# Fitting an antibody to the helices of a STAS domain

An arginine projects from a helix of the target, a STAS domain-containing protein from Pseudomonadota, and meets both chains of an antibody Fv. The structures and binding effects described here are model predictions, so experiments could tell a different story.

Target: MIRREGDMLVLEGAVTFDTVPELISAAEEHFRQGAAAIDFAAVTEVDSAAVALVIEWVRQAERANVALRLVNLPASMQNLAKLYGVSELLQPANA

Starting antibody: VH: EVTLKESGPALVKPTQTLTLTCTFSGFSLSTSSMAVGWIRQPPGKALEWLANINWNDKKYYNPSLKNRLTISKDTSKNQVVLTMTNMDPVDTATYYCARGTIDLFDVWGQGTMVTVSS VL: DIQMTQSPSSLSASVGDRVTITCLASEDIGVALAWYQQKPGKAPKLLIYALMLLESGVPSRFSGSGSGTDYTLTISSLQPEDFATYYCQQALNGLFTFGGGTKVEIK

Co-folded model of the target and the binder:
Amino acid sequence: MIRREGDMLVLEGAVTFDTVPELISAAEEHFRQGAAAIDFAAVTEVDSAAVALVIEWVRQAERANVALRLVNLPASMQNLAKLYGVSELLQPANA
Amino acid sequence: EVTLKESGPALVKPTQTLTLTCTFSGFSLSTSSMAVGWIRQPPGKALEWLANINWNDKKYYNPSLKNRLTISKDTSKNQVVLTMTNMDPVDTATYYCARGTIDLFDVWGQGTMVTVSS
Amino acid sequence: DIQMTQSPSSLSASVGDRVTITCLASEDIGVALAWYQQKPGKAPKLLIYALMLLESGVPSRFSGSGSGTDYTLTISSLQPEDFATYYCQQALNGLFTFGGGTKVEIK
């Protein structure tokens, strides 16, 4: 589930193969409307689809000319990103 | 609209150094997550990745070719340059540049054919 | 180096057939997999990225699946415009490898 708090999208619950398709479609319009960050603090479960979701959200944000920030990433998600060689995706936007 | 275009010589002699320039528009390589890569394809054969350069200036090279390749960027000119030393007839191929994010190439140039012949 | 073994190298099928193309990776590559379509004389076109995500503008008859070392591109109902060569690509740790390609011919 995604809810908007200012320029932040707050992500809650599972981020898995079962939930990622809905999360993809829910966020794109928010990026067009000025959302610029994703907060993972309330995420309860992840699998490798969470890495796929971040790849897609970075691409959606780029299309909307947004420098996307990812905050409060779970350790499990950081470990998956390292395992699959995509840790650079999790770095802050450079100006 | 994102576009990329390869430029460089169509004919190179064996042992010479090939220099290819990718000129792109519609995005900036200083933006986080952006990358430009080079891929080649010998006539009738499979795609072969050569090198990538990321927004943060990290460079990645095909391990089998790394001693022959150098990639660089000029973000103010929207250009990426690849050099490949000691060209051989087996290096005859179409050379593509392509934009991507970390693990993919989503927009490709039209390619430029490079023939290596004595 | 991670090797990608793509099969079959070529196939011929009728319009409407379900077509399956496989790639075997020499080690677990997770979601770092993409599929490309290339028509004769053209640059490759991205179809699927991050294992299963469909690129914008790609018909829904294309899908990707897999895990570990076994990955599959499926065309659920082959169309005449799907005549092309298909490539898988891994990108683990910033190093890219393409499969050998699968040429799909329409009867």

Numbering runs sequentially along each chain. Antibody residues are marked heavy or light, and all others belong to the target, including that arginine, R59. Each trial mutates the baseline, the best design so far.

## The light chain between R59 and Y84

Q: Could light E55W give the antibody a tighter hold on the target?

A: No, the predicted hold is looser. Light E55, in CDR-L2, forms a salt bridge with R59. The variant cannot be placed reliably, but losing that charge pairing is a likely cost.

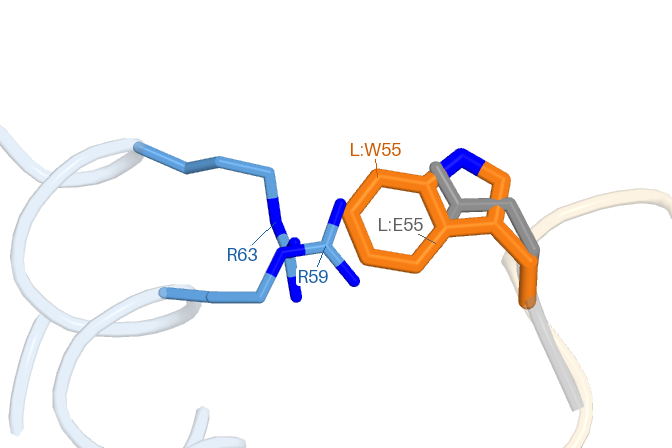
Light E55W is overlaid on the baseline pose near R59 and R63, with the old side chain gray, the new one orange and target residues blue. Here and below, any dashes link polar atoms that lie close in one sampled model; a bond that most other predictions lack is treated as absent in the text.

Q: Should light V31I be considered a gain-of-binding variant?

A: No, it is modelled as neutral, so valine stays. In CDR-L1, light V31 rests against S48 and V51. Isoleucine keeps S48 and trades V51 for A52 and Y84, apparently an even exchange.

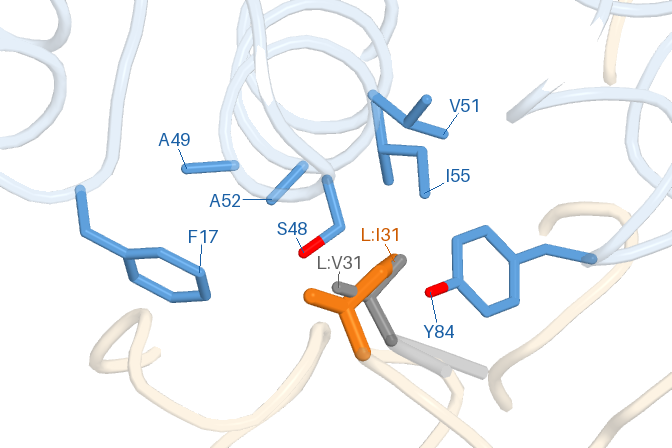
Light V31I is shown with S48, V51, A52 and Y84.

Q: Is light I29D/L53H expected to strengthen, weaken or preserve binding?

A: It weakens binding, by this estimate. Light I29 in CDR-L1 only grazes Y84, while light L53 in CDR-L2 lies against I24 and A52. Both mutations make a hydrophobic position polar, and with no dependable pose, either could be responsible.

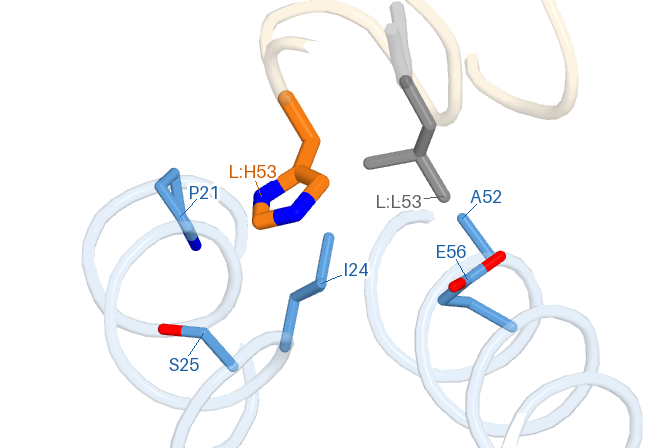
Light L53H is shown with I24, A52 and E56.

Q: Could light Y49A tighten the hold?

A: No, the computed hold loosens. This framework tyrosine lies across I55, E56 and R59, hydrogen bonding to E56 and R59. The new arrangement is uncertain, but alanine has neither the ring nor the hydroxyl for that work.

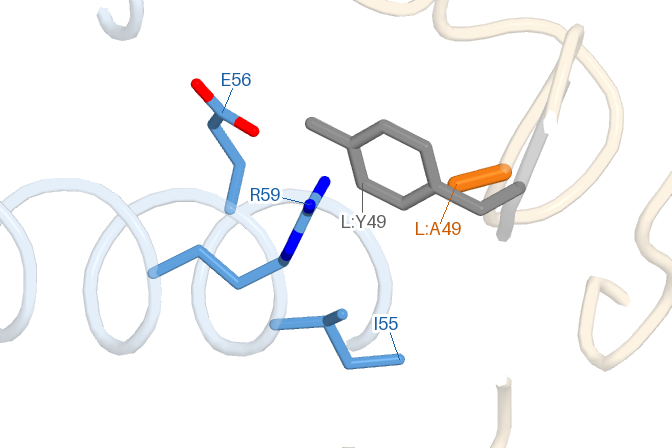
Light Y49A is overlaid on the baseline pose beside I55, E56 and R59.

Q: Does light I29H/L92I count as a gain-of-binding variant?

A: No, it is predicted to lose binding. Light L92 in CDR-L3 leans on Y84, which light I29 merely brushes. Altered branching or the polar histidine might disturb this corner, but no reliable structure settles the matter.

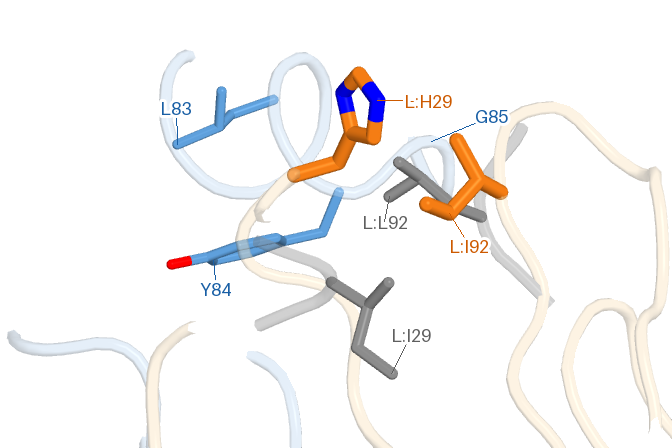
Light I29H/L92I is overlaid on the baseline pose near L83, Y84 and G85.

Q: What is the best estimate for light V31H: stronger, weaker or preserved binding?

A: Preserved, by this estimate, and the baseline stands. Histidine loses valine's contact with V51 but stays against S48 and hydrogen bonds to it, perhaps compensating. Elsewhere, heavy S33 picks up V58.

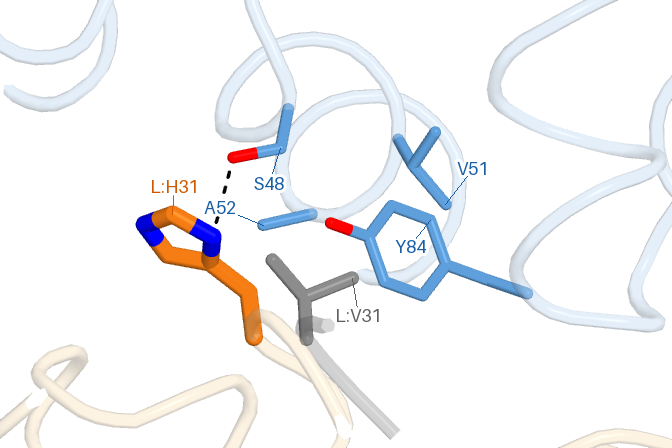
Light V31H is shown with S48, V51, A52 and Y84.

## The heavy loops near V86 and L89

Q: Could heavy W55N/D103F give a tighter hold?

A: No, the predicted hold stays similar, and neither mutation is kept. In CDR-H2, asparagine gives up tryptophan's packing against E88. In CDR-H3, phenylalanine reaches V51, I55 and Y84, where aspartate meets V86. The salt bridge from heavy R99 to E62 also goes, so gains and losses may cancel.

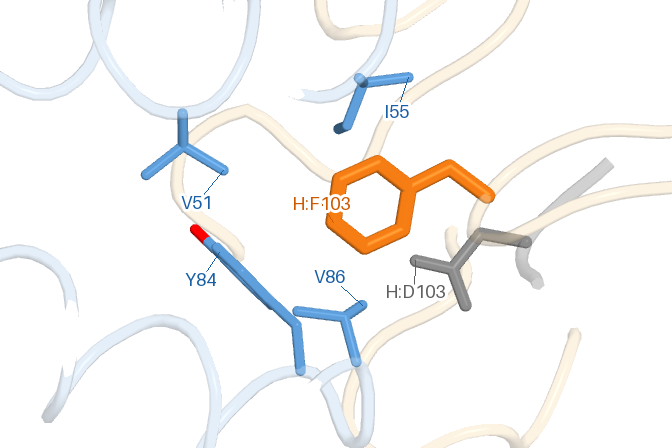
Heavy D103F is shown with V51, I55, Y84 and V86.

Q: Should heavy S32F be considered a gain-of-binding variant?

A: Yes, it gains predicted binding and joins the baseline. The CDR-H1 serine hardly reaches A93, whereas phenylalanine settles against V58 and L89. Covering these hydrophobic side chains plausibly outweighs the accompanying loss of heavy R99's salt bridge to E62.

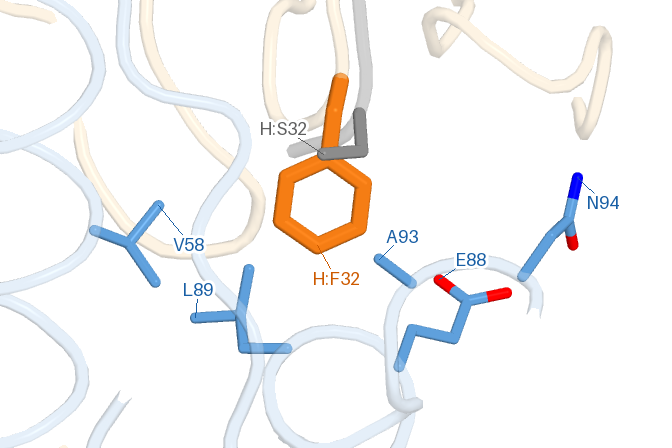
Heavy S32F is shown with V58, L89 and A93.

## Along the helix from S48 to E62

Q: Is light Y49R likely to strengthen, weaken or preserve binding?

A: It weakens binding greatly, by this estimate. Arginine replaces the ring that contacts I55 and R59, along with its hydrogen-bonding hydroxyl. No trustworthy pose emerges, but positive charge beside R59 may compound the loss of tyrosine.

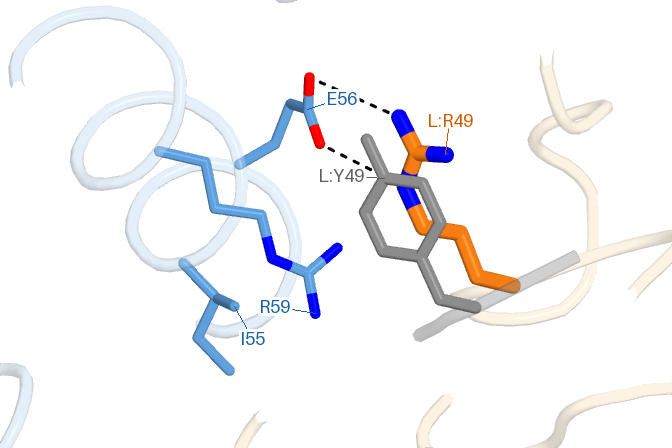
Light Y49R is shown with I55, E56 and R59.

Q: Could light V31K tighten the antibody's grip?

A: No, the modelled grip is much looser. Valine now touches S48, V51 and A52, and lysine's placement is unresolved. Since isoleucine and histidine are tolerated in earlier trials, a full charge against this uncharged patch is the likely problem.

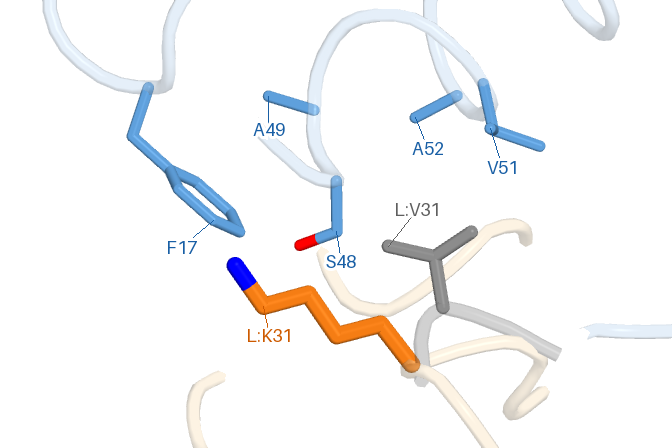
Light V31K is overlaid on the baseline pose near S48, V51 and A52.

Q: Is heavy L104E a gain-of-binding variant?

A: No, the predicted loss is large. This CDR-H3 leucine rests against R59. Glutamate might seem a natural partner for arginine, yet the variant finds no convincing pose. R59 already pairs with heavy D106 and light E55, so it may need nonpolar cover more than another acid.

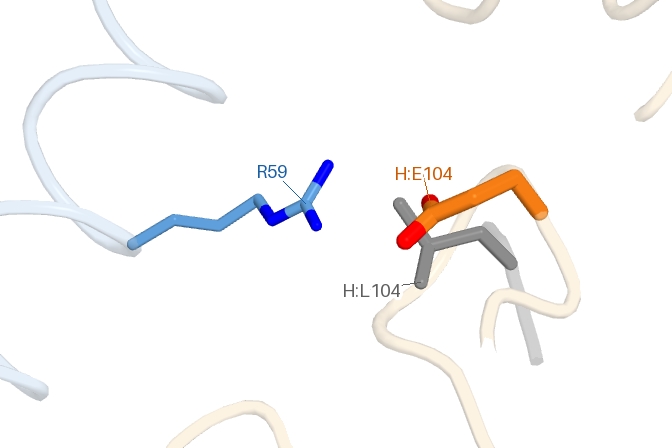
Heavy L104E is shown beside R59.

Q: Would light G30L/V31F strengthen, weaken or preserve binding?

A: It sharply weakens computed binding. Light G30 skims Y84, and light V31 fits against S48, V51 and A52. Added bulk could crowd CDR-L1, or the loop could need glycine's flexibility. The structure is too uncertain to say.

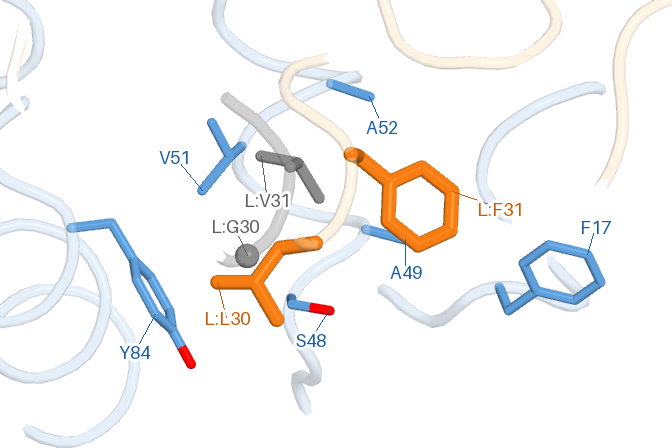
Light G30L/V31F is shown with S48, V51, A52 and Y84.

Q: Could heavy D103V give a tighter hold?

A: Yes, the predicted hold is tighter, and the mutation is carried forward. In this baseline aspartate scarcely meets I55, while valine packs against it. A nonpolar side chain probably suits that surface better than a charge, even though heavy I102 loses contact with E88.

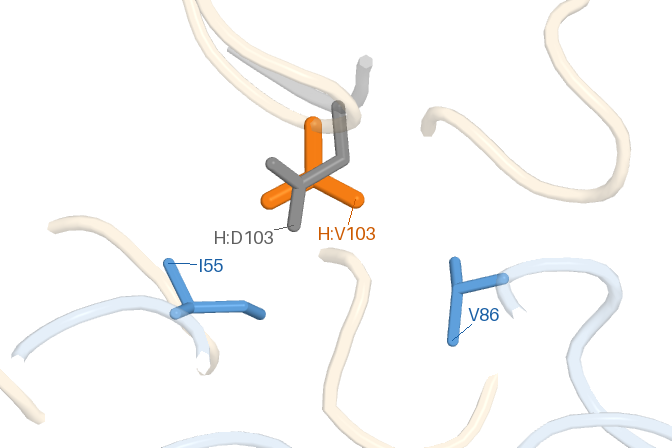
Heavy D103V is shown with I55 and V86.

Q: Should heavy R99Y/light I29L be considered a gain-of-binding variant?

A: No, it loses modelled binding. Heavy R99 in CDR-H3 pairs with E62 again in this baseline, and tyrosine only grazes that glutamate. Light position 29 remains marginal to Y84. Heavy T101 gains contact with R59, and light Y49 with E56, but the lost salt bridge or a change within CDR-L1 may cost more.

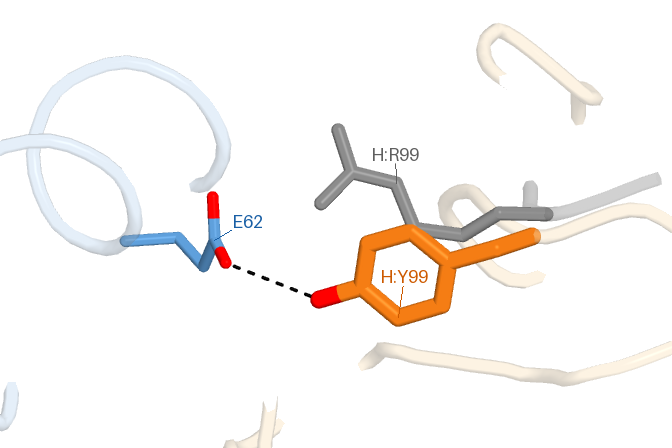
Heavy R99Y is shown beside E62.

## CDR-L1 and CDR-L2 around A52 and Y84

Q: What is the best estimate for light A32L/L53F: stronger, weaker or preserved binding?

A: Stronger, by this estimate, and both mutations enter the baseline. Light A32 has no lasting target contact, but leucine reaches Y84 and V86. Light F53 retains I24 and A52 and adds V20 and E56. Broader packing probably helps, though neither mutation can be credited alone.

The neighbours adjust too. Light V31 gains F17, light Y49 shifts its packing from I55 to E56, and light N93 forms a backbone-to-backbone hydrogen bond with Y84.

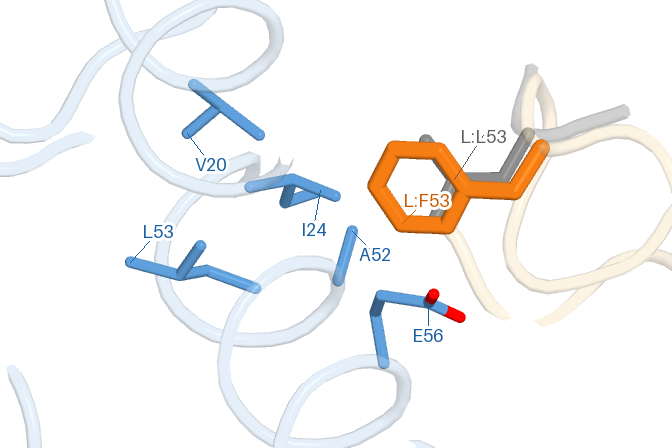
Light L53F is shown with V20, I24, A52 and E56.

Q: Could light D28S/L32Y tighten the hold?

A: No, a far looser hold is predicted. In CDR-L1, serine loses aspartate's hydrogen bond to Y84. Tyrosine keeps leucine's partners and adds V51 and I55, but light V31 loses V51 and light A50 loses I55, suggesting that the ring displaces its neighbours. Either mutation could be at fault, despite a new hydrogen bond from light N93 to the G85 backbone.

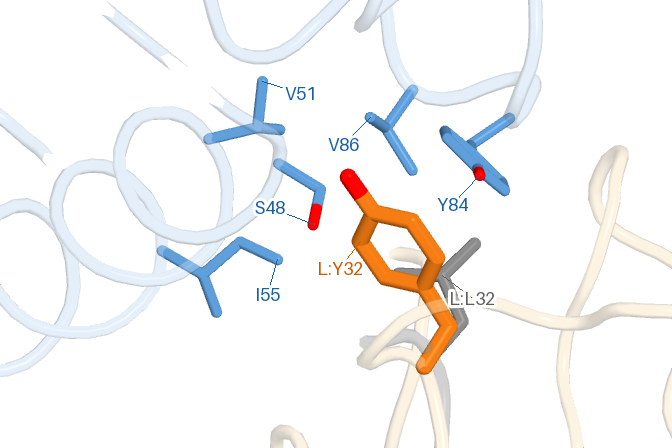
Light L32Y is shown with V51, I55, Y84 and V86.

Q: Does light A50L/E55W count as a gain-of-binding variant?

A: No, computed binding falls steeply. In CDR-L2, leucine touches A52 and I55 just as alanine does, while tryptophan replaces the R59 salt bridge with packing. Heavy F32 gains E62 and light M52 gains A49, but heavy M34, heavy V103 and heavy L104 lose E62, I55 and R59, respectively. Beyond the lost charge, the extra bulk may push the heavy chain out of position.

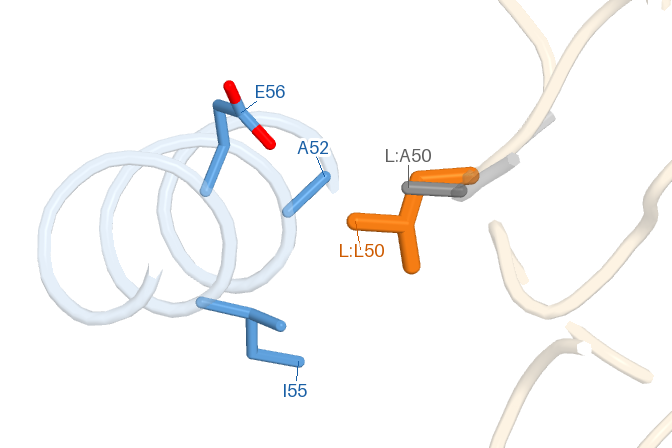
Light A50L is shown with A52, I55 and E56.

## The whole interface

The best design combines heavy S32F/D103V with light A32L/L53F, and its predicted binding is far better than that of the starting antibody.

Final antibody: VH: EVTLKESGPALVKPTQTLTLTCTFSGFSLSTFSMAVGWIRQPPGKALEWLANINWNDKKYYNPSLKNRLTISKDTSKNQVVLTMTNMDPVDTATYYCARGTIVLFDVWGQGTMVTVSS VL: DIQMTQSPSSLSASVGDRVTITCLASEDIGVLLAWYQQKPGKAPKLLIYALMFLESGVPSRFSGSGSGTDYTLTISSLQPEDFATYYCQQALNGLFTFGGGTKVEIK

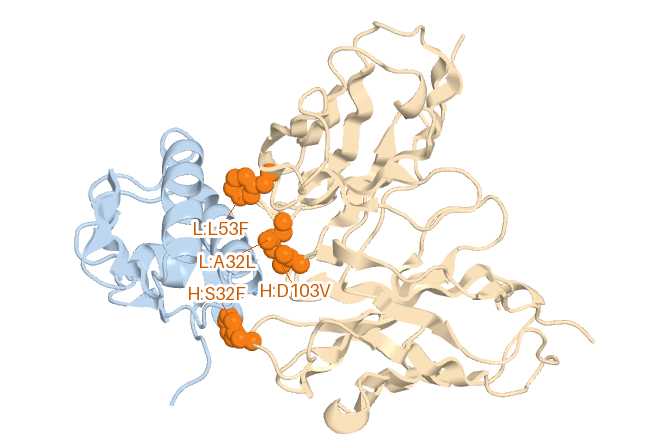
The final complex shows the target in pale blue and the antibody in pale orange, with side chains that differ from the start as orange spheres.

The predictions favor surrounding R59 with complementary chemistry: acids at light 55 and heavy 106, tyrosine at light 49 and leucine at heavy 104. They also favor hydrophobic cover, with phenylalanine at heavy 32 over V58 and L89, and valine at heavy 103 against I55. Light L32 and light F53 are favored as a pair, reaching the Y84 and I24 patches. Polar contacts from light D28 to Y84 and from heavy N56 and heavy K58 to E88 round out the modelled site, though no trial isolates them.

The predictions argue against removing light Y49 or light E55, and against placing lysine at light 31 or glutamate at heavy 104. Paired mutations also suggest keeping light 30 and light 50 small and light 32 aliphatic. Larger side chains seem to pay where they reach uncovered hydrophobic surface without crowding their neighbours.